Designing a minibinder for an SMI1/KNR4 family protein

The binder covers a surface of strands and loops, edged by a helix, on an SMI1/KNR4 family protein from Pasteurellaceae. Hydrophobic side chains cluster on one side of this surface, and charged ones on the other. All structures and outcomes described here are computed, not measured.

Target sequence: MKQFVEEMIQLGAIIKPAKEDEIVQVENTLGFSFSSEYKDYLLHFGVISYDAVEVYGLGVPESSYLNILNFIASRKEEGISLPLNSIPLSEIGDGQYYLYNNESKKILIWSSATETILEEKQISLEAFLKALFS

Starting binder sequence: FEIFLQDLKELFGLTDDEFRVVRALFYDFMARNPGLDGLSPRDARITFEGYRRQFVRLLFRVLPEIRAAQ

This is the structural model for those sequences.
Amino acid sequence: MKQFVEEMIQLGAIIKPAKEDEIVQVENTLGFSFSSEYKDYLLHFGVISYDAVEVYGLGVPESSYLNILNFIASRKEEGISLPLNSIPLSEIGDGQYYLYNNESKKILIWSSATETILEEKQISLEAFLKALFS
Amino acid sequence: FEIFLQDLKELFGLTDDEFRVVRALFYDFMARNPGLDGLSPRDARITFEGYRRQFVRLLFRVLPEIRAAQ
């Protein structure tokens, strides 16, 4: 992740690395533990925003649209719950999202409209993120 | 709208002067696109998410020029 962070900073991407105690607080709020690779993402990037691609996370205020707690709470307010152990990564469009599942360690394509998993990808989080910005 | 604009101010590290320019650009951008009125809350959210992405992309391209003029 360290070299990838440096590459994104050189491009002019916005990053807001999260602190470990913020991560622990969010795990407690959500009721599940993050995988080591997702924690690594949060610690090195927090969030990523560059051009038309945005990756949700932490390191931003809870009121921010990029904060994962905000994402989860706003969908829950509409009666929509993410799959268990899942965290939003990025918007695809038309109510569809990439998610990361902390139990299976897979990338999911999920529809909020049908509340169904459309696809599961077995790819590392770092490789997935690099592909989003390629 | 104003919550999103505050997010942008913090994300991009905008000065108060830069924020005024960005805010004006945002309202002009929204005026050029179909409104959210008459949409269900879910459809309004999805539609605004699309507009938000488009505006952030625009801002990445315009902000360096705004700052160069400082």
């Amino acid at each position: 992740m360290k070299q990838f962070v440096e590459e994104m900073i050189q491009l002019g991407a916005i990053i807001k690395p999260a602190k470990e105690d913020e991560i622990v607080q969010v795990e407690n709020t959500l009721g599940f533990s993050f995988s080591s690779e997702y924690k690594d993402y949060l610690l090195h990037f927090g969030v990523i925003s560059y051009d038309a691609v945005e990756v949700y996370g932490l390191g931003v205020p809870e009121s921010s649209y990029l904060n994962i707690l905000n994402f989860i709470a706003s969908r829950k307010e509409e009666g929509i719950s993410l799959p268990l152990n899942s965290i939003p990564l990025s918007e695809i469009g038309d109510g569809q999202y990439y998610l990361y599942n902390n139990e299976s360690k897979k990338i999911l394509i999920w529809s909020s409209a049908t509340e169904t998993i459309l696809e599961e990808k077995q790819i590392s989080l770092e490789a997935f993120l690099k592909a989003l910005f390629s | 709208f104003e919550i999103f604009l505050q997010d942008l101010k913090e994300l991009f590290g905008l000065t108060d002067d830069e924020f005024r320019v960005v805010r004006a650009l945002f309202y002009d951008f929204m005026a050029r696109n179909p409104g959210l009125d008459g949409l269900s809350p879910r459809d309004a959210r999805i539609t605004f998410e699309g507009y938000r992405r488009q505006f952030v992309r625009l801002l990445f391209r315009v902000l360096p020029e705004i700052r160069a003029a400082q």

The first helix of the 70-residue binder lies against target I14, Y65 and L66, while its third runs from target E78 to D51. Each round is compared with the baseline, the best design so far.

Round 1 replaces L to F at position 11 and F to H at position 60. Binder L11 touches target I14, K16 and L66; binder F60 touches target I14 and S49 through D51. The pair is superior by the score and becomes the baseline. Binder F11 additionally reaches target V47, S49 and V60, probably filling the hydrophobic patch better, while H60 adds a hydrogen bond to target S49. Either could be responsible.

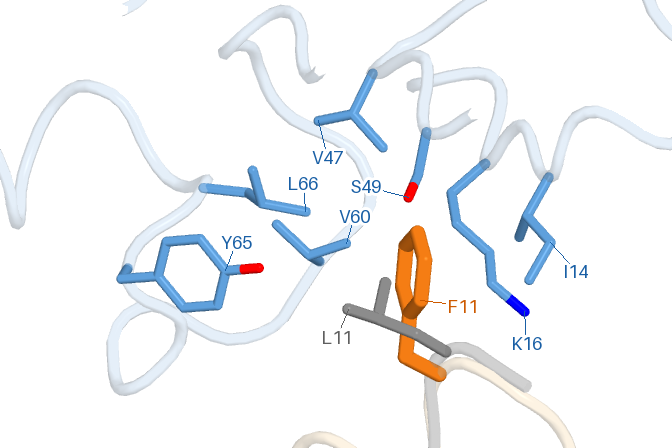
L to F at position 11, with the old side chain gray, the new orange, and target residues including I14, V47 and L66 blue. Throughout, dashed lines are the polar contacts of just the one model drawn; the discussion ignores those that don't recur across predictions.

Round 2 tries F to L at position 11, H to R at position 60 and R to E at position 61, altering both new contacts and a salt bridge to target D51. The set is computed to be unfavorable. Binder L11 keeps only target I14 and L66, R60 loses target I14, and E61 has no steady partner, suggesting a looser fit.

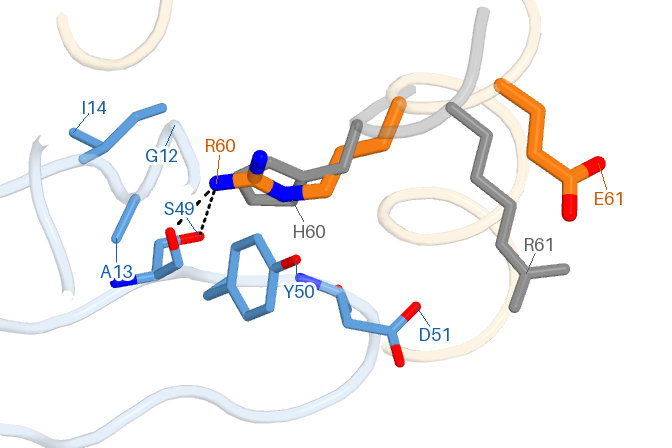
H to R at position 60 and R to E at position 61, near target S49, Y50 and D51.

Round 3 combines E to S at position 10, which grazes target K16 and P61, with R to E at position 61, opposite target D51. The score is essentially unchanged, and the baseline stays. Binder E61 now faces a like charge, so that salt bridge appears dispensable.

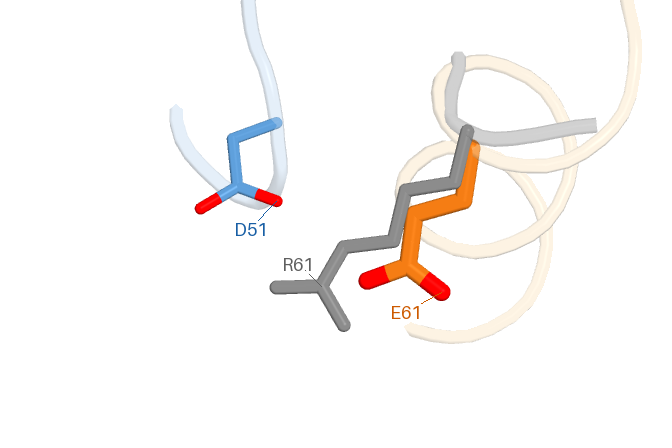
R to E at position 61, beside target D51.

Round 4 tests F to L at position 11, on the hydrophobic patch, and H to R at position 60, bonded to target S49. The variant is inferior by the score. Arginine hydrogen-bonds to target S49 and D51, but apparently cannot make up for the packing lost with the two rings.

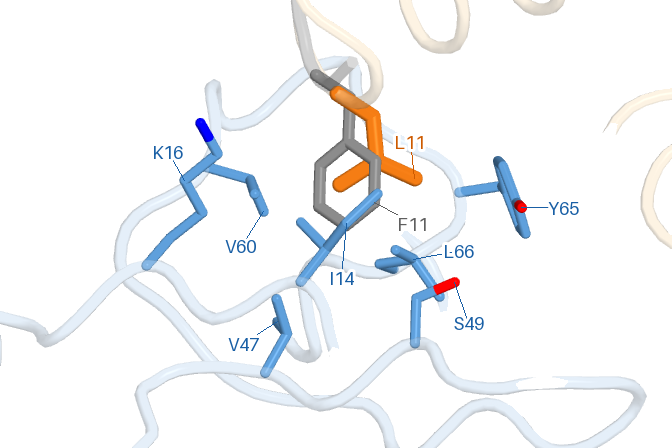
F to L at position 11, among target I14, V47, V60 and L66.

Round 5 introduces R to A at position 45 and V to S at position 56. Binder R45 pairs with target E78 and hydrogen-bonds to target Y97; V56 only brushes the surface. The result is far inferior by the score. No reliable binding arrangement emerges, plausibly because alanine makes neither of arginine's bonds.

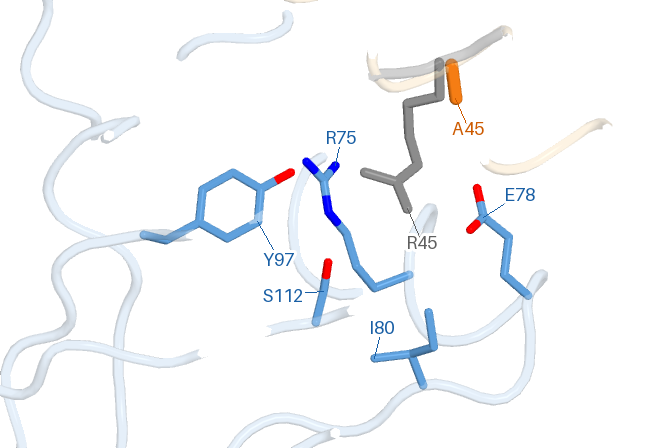
R to A at position 45, overlaid on the baseline pose near target E78 and Y97.

Round 6 makes the replacements D to F at position 7, bonded to target S63, and E to K at position 49, bonded to target R75 and Y97. They are computed to be strongly unfavorable, leaving the binder's placement uncertain. Lysine may repel target R75, and phenylalanine cannot supply aspartate's hydrogen bond.

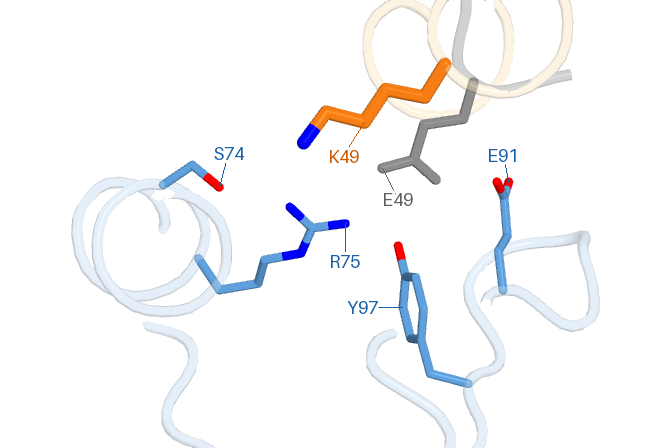
E to K at position 49, overlaid on the baseline pose near target R75, E91 and Y97.

Round 7 tries F to Y at position 12, against target I14, and R to L at position 42, against target A113. The pair is computed to be favorable and is carried forward. Both contacts persist, and binder R45 gains a hydrogen bond to target S112, although binder R57 loses target D51. Leucine may better suit the small, nonpolar alanine, but its effect is not isolated.

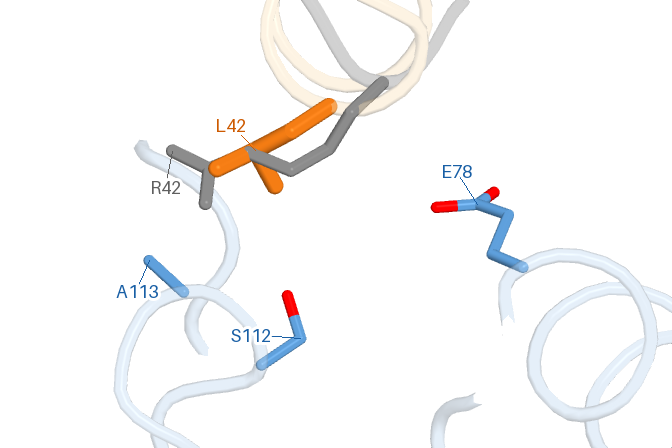
R to L at position 42, near target E78, S112 and A113.

Round 8 brings N to Q at position 33 and D to E at position 37, both in a loop, with F to M at position 48 in the third helix. None steadily touches the target. The design is far superior by the score and becomes the baseline. The new side chains also lack steady partners, but binder V56 and H60 now meet target A52. The helix may settle differently, though the contacts do not explain so large a gain.

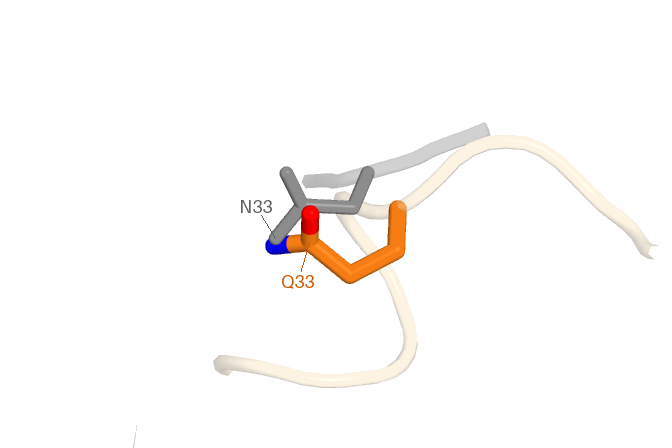
N to Q at position 33, with no target residue close enough to draw.

Round 9 tests L to R at position 42, against target A113, and H to R at position 60, against target D51 and A52. This is computed to be strongly unfavorable. Binder R42 gains a salt bridge to target E115 and R60 bonds to target S49 and D51, yet packing at target A52, E54 and E91 diminishes. The added polar contacts seem a poor exchange for close fit.

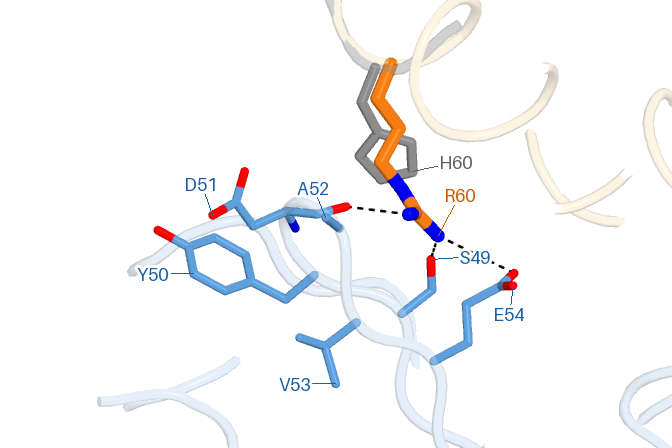
H to R at position 60, near target S49, D51 and A52.

Round 10 combines Y to F at position 12, I to V at position 46 and E to P at position 49. The old residues touch, respectively, target I14, the D94–G95 loop, and R75, E91 and Y97. By the score the variant is far inferior, and it has no dependable pose. Proline removes a salt-bridging charge and probably distorts the helix.

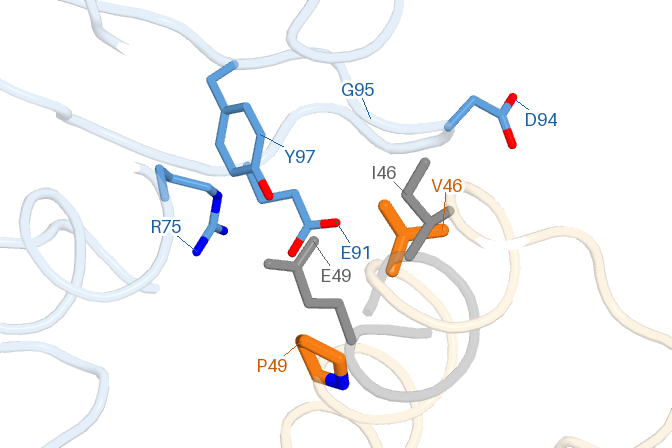
E to P at position 49 and I to V at position 46, near target R75, G95 and Y97.

Round 11 introduces Y to L at position 12, R to Q at position 45 and R to L at position 53, whose partners include target I14, E78 and E91, respectively. The set is computed to be strongly unfavorable. The binder cannot be placed reliably, perhaps because neutral side chains forfeit two salt bridges.

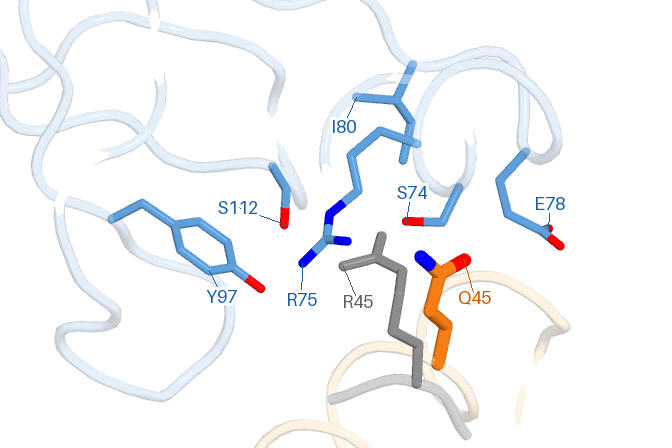
R to Q at position 45, near target R75, E78 and Y97.

Round 12 tries F to G at position 1, Q to R at position 6 and E to A at position 65, all previously without steady target contact. The design is superior by the score, and all three replacements are kept. Binder R6 now hydrogen-bonds to target S63, a plausible benefit of its longer reach, though the other two may contribute.

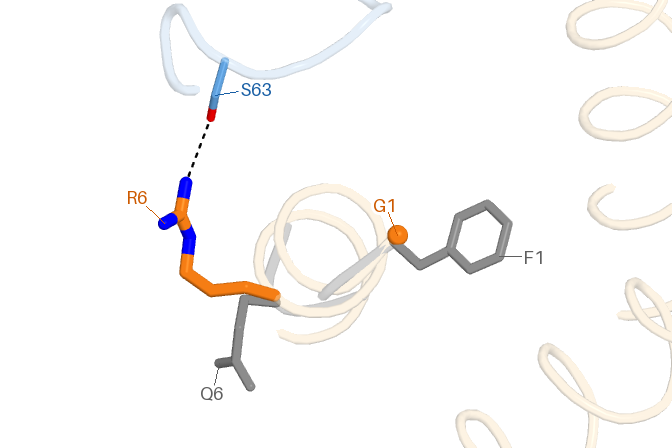
Q to R at position 6 and F to G at position 1, with target S63.

Round 13 tests D to T at position 7, P to V at position 41 and I to H at position 46. Binder D7 bonds to target S63 and S64, P41 grazes target E78, and I46 rests on target D94 and G95. The outcome is far inferior by the score, with no convincing pose. Histidine may fit the loop poorly, or threonine may miss aspartate's bonds.

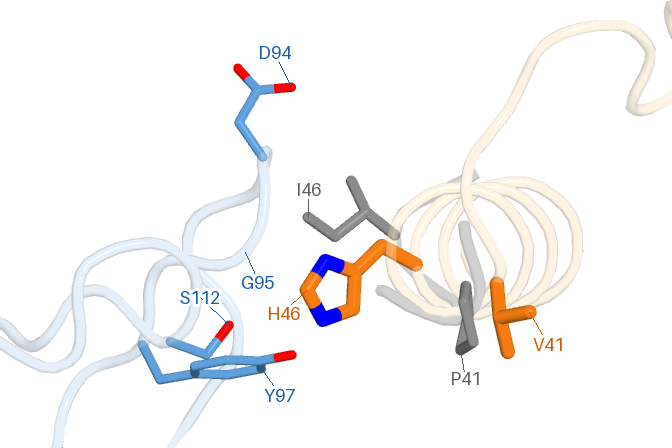
I to H at position 46 and P to V at position 41, overlaid on the baseline pose near target D94 and G95.

Round 14 pairs L to I at position 42, against target A113, with I to Q at position 46, against target D94 and G95. The pair is computed to be unfavorable. Binder I42 shifts to target E78 and I80, and Q46 keeps only target G95, suggesting that both shape and nonpolar character matter here.

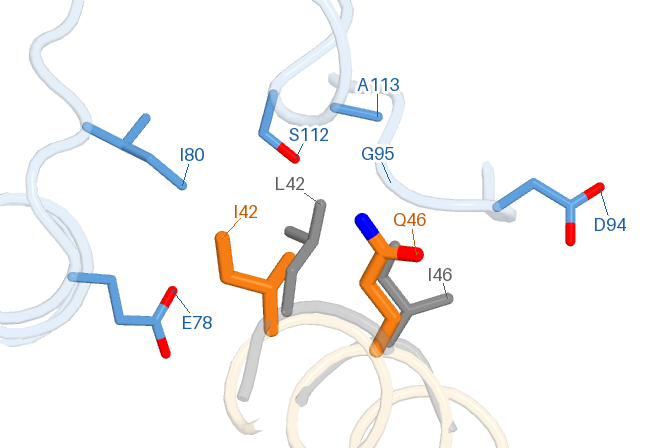
L to I at position 42 and I to Q at position 46, near target I80, G95 and A113.

Round 15 brings L to N at position 42, I to L at position 46 and R to Y at position 53, altering those same loop contacts and the salt bridge to target E91. The variant is far inferior by the score, and its placement is unresolved. Lost charge pairing and altered packing are both possible causes.

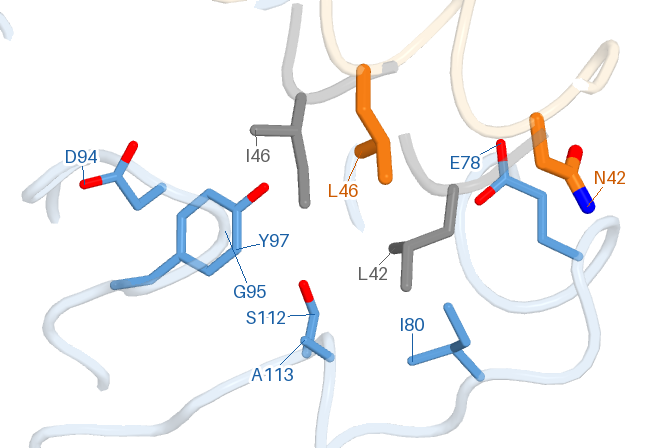
L to N at position 42 and I to L at position 46, overlaid on the baseline pose near target G95 and A113.

Round 16 combines D to S at position 7, R to H at position 45 and R to T at position 53, whose partners include target S63, E78 and E91, respectively. These are computed to be strongly unfavorable and yield no trustworthy complex. The shorter side chains probably cannot maintain those bonds.

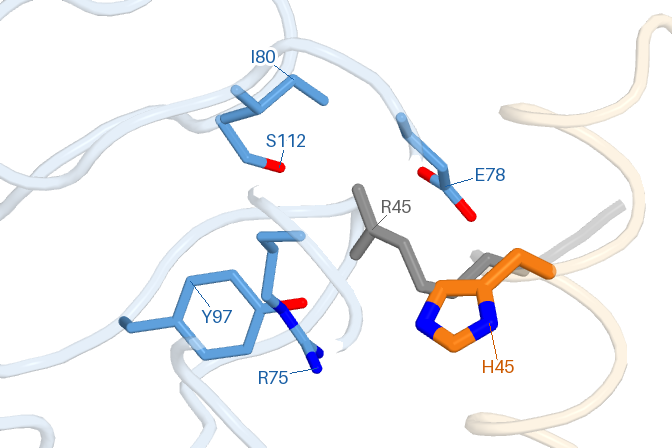
R to H at position 45, overlaid on the baseline pose near target R75 and E78.

Round 17 introduces P to Y at position 41, R to K at position 45 and R to Q at position 53. The proline skims target E78, and the arginines pair with target E78 and E91. The design is far inferior by the score and lacks a reliable pose. Keeping a positive charge at binder position 45 appears insufficient in this combination.

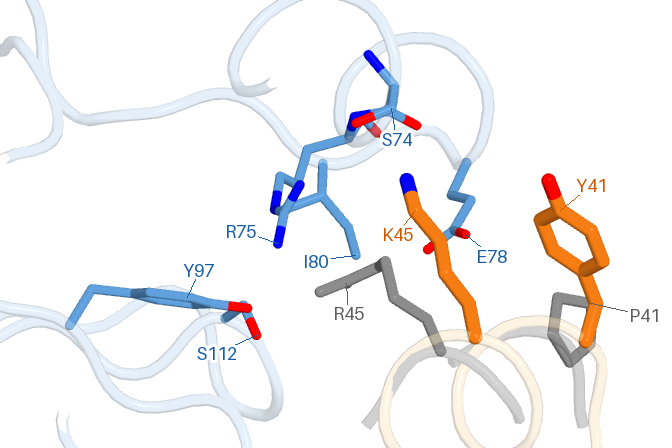
R to K at position 45 and P to Y at position 41, overlaid on the baseline pose near target R75 and E78.

Round 18 tries F to M at position 11, on the hydrophobic patch, and Y to F at position 12, against target I14. The pair is computed to be strongly unfavorable. Binder F12 keeps its contact, but M11, while retaining a backbone bond to target K16, packs only against target L66. Binder R6 and D7 also lose their bonds to target S63. Flexible methionine likely covers the patch less well than a broad ring.

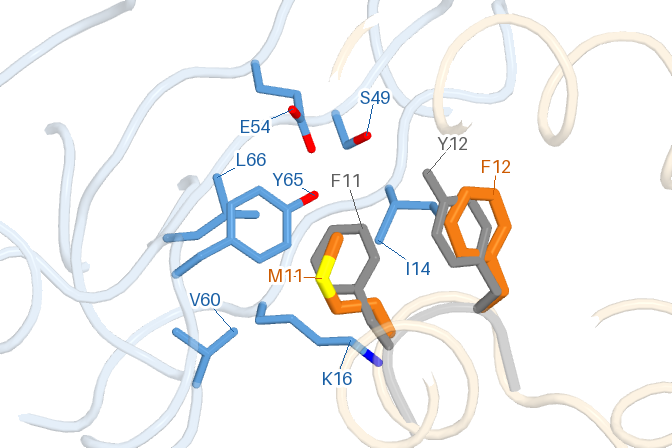
F to M at position 11 and Y to F at position 12, near target I14, K16 and L66.

Round 19 tests I to N at position 3, P to K at position 41 and R to M at position 52. The first two lightly touch target S63 and E78, respectively, while R52 lies against target Y65. The set is far inferior by the score. With no dependable pose, contacts cannot identify the cause.

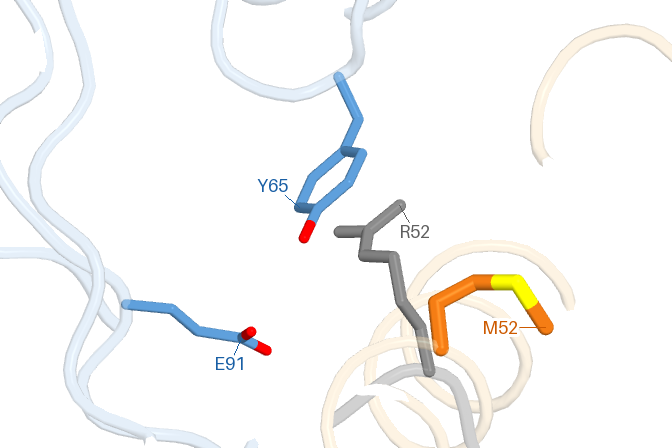
R to M at position 52, near target Y65 and E91.

The best design is that of round 12, which also carries the replacements from rounds 1, 7 and 8. It is far superior to the start by the score, and its interface is confidently predicted.

Final binder sequence: GEIFLRDLKEFYGLTDDEFRVVRALFYDFMARQPGLEGLSPLDARITMEGYRRQFVRLLHRVLPAIRAAQ

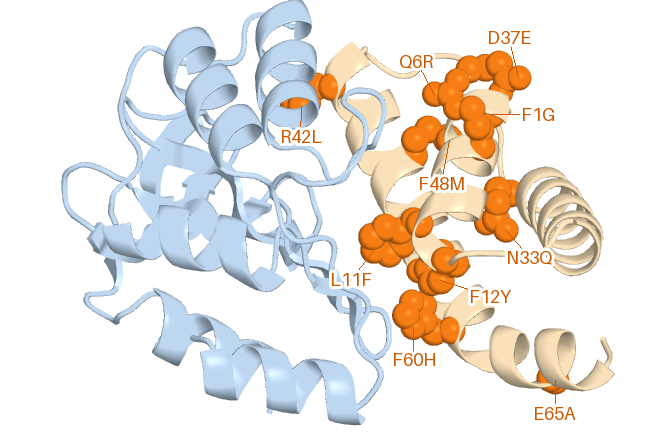
The final complex, with the target pale blue, the binder pale orange, and side chains that differ from the start as orange spheres.

On the binder's first helix, the predictions favor aromatic F11 over target I14, V47, V60 and L66, with Y12 alongside and hydrogen bonds from R6 and D7 to target S63. On the third helix, they favor complementary charges, with binder R45, E49 and R53 facing target E78, R75 and E91, respectively. Around these, nonpolar binder L42 and I46 cover target A113 and the D94–G95 loop, binder R52 rests on target Y65, and binder H60 offers a compact, hydrogen-bonding ring to target S49 and A52. Binder Q33, E37 and M48 are favored as a group despite lacking steady target contacts.

Because the replacements come in groups, these individual roles remain inferences. Within that limit, the predictions favor avoiding leucine or methionine at binder position 11, arginine at 60, polar side chains at 46, and any loss of the three central salt bridges.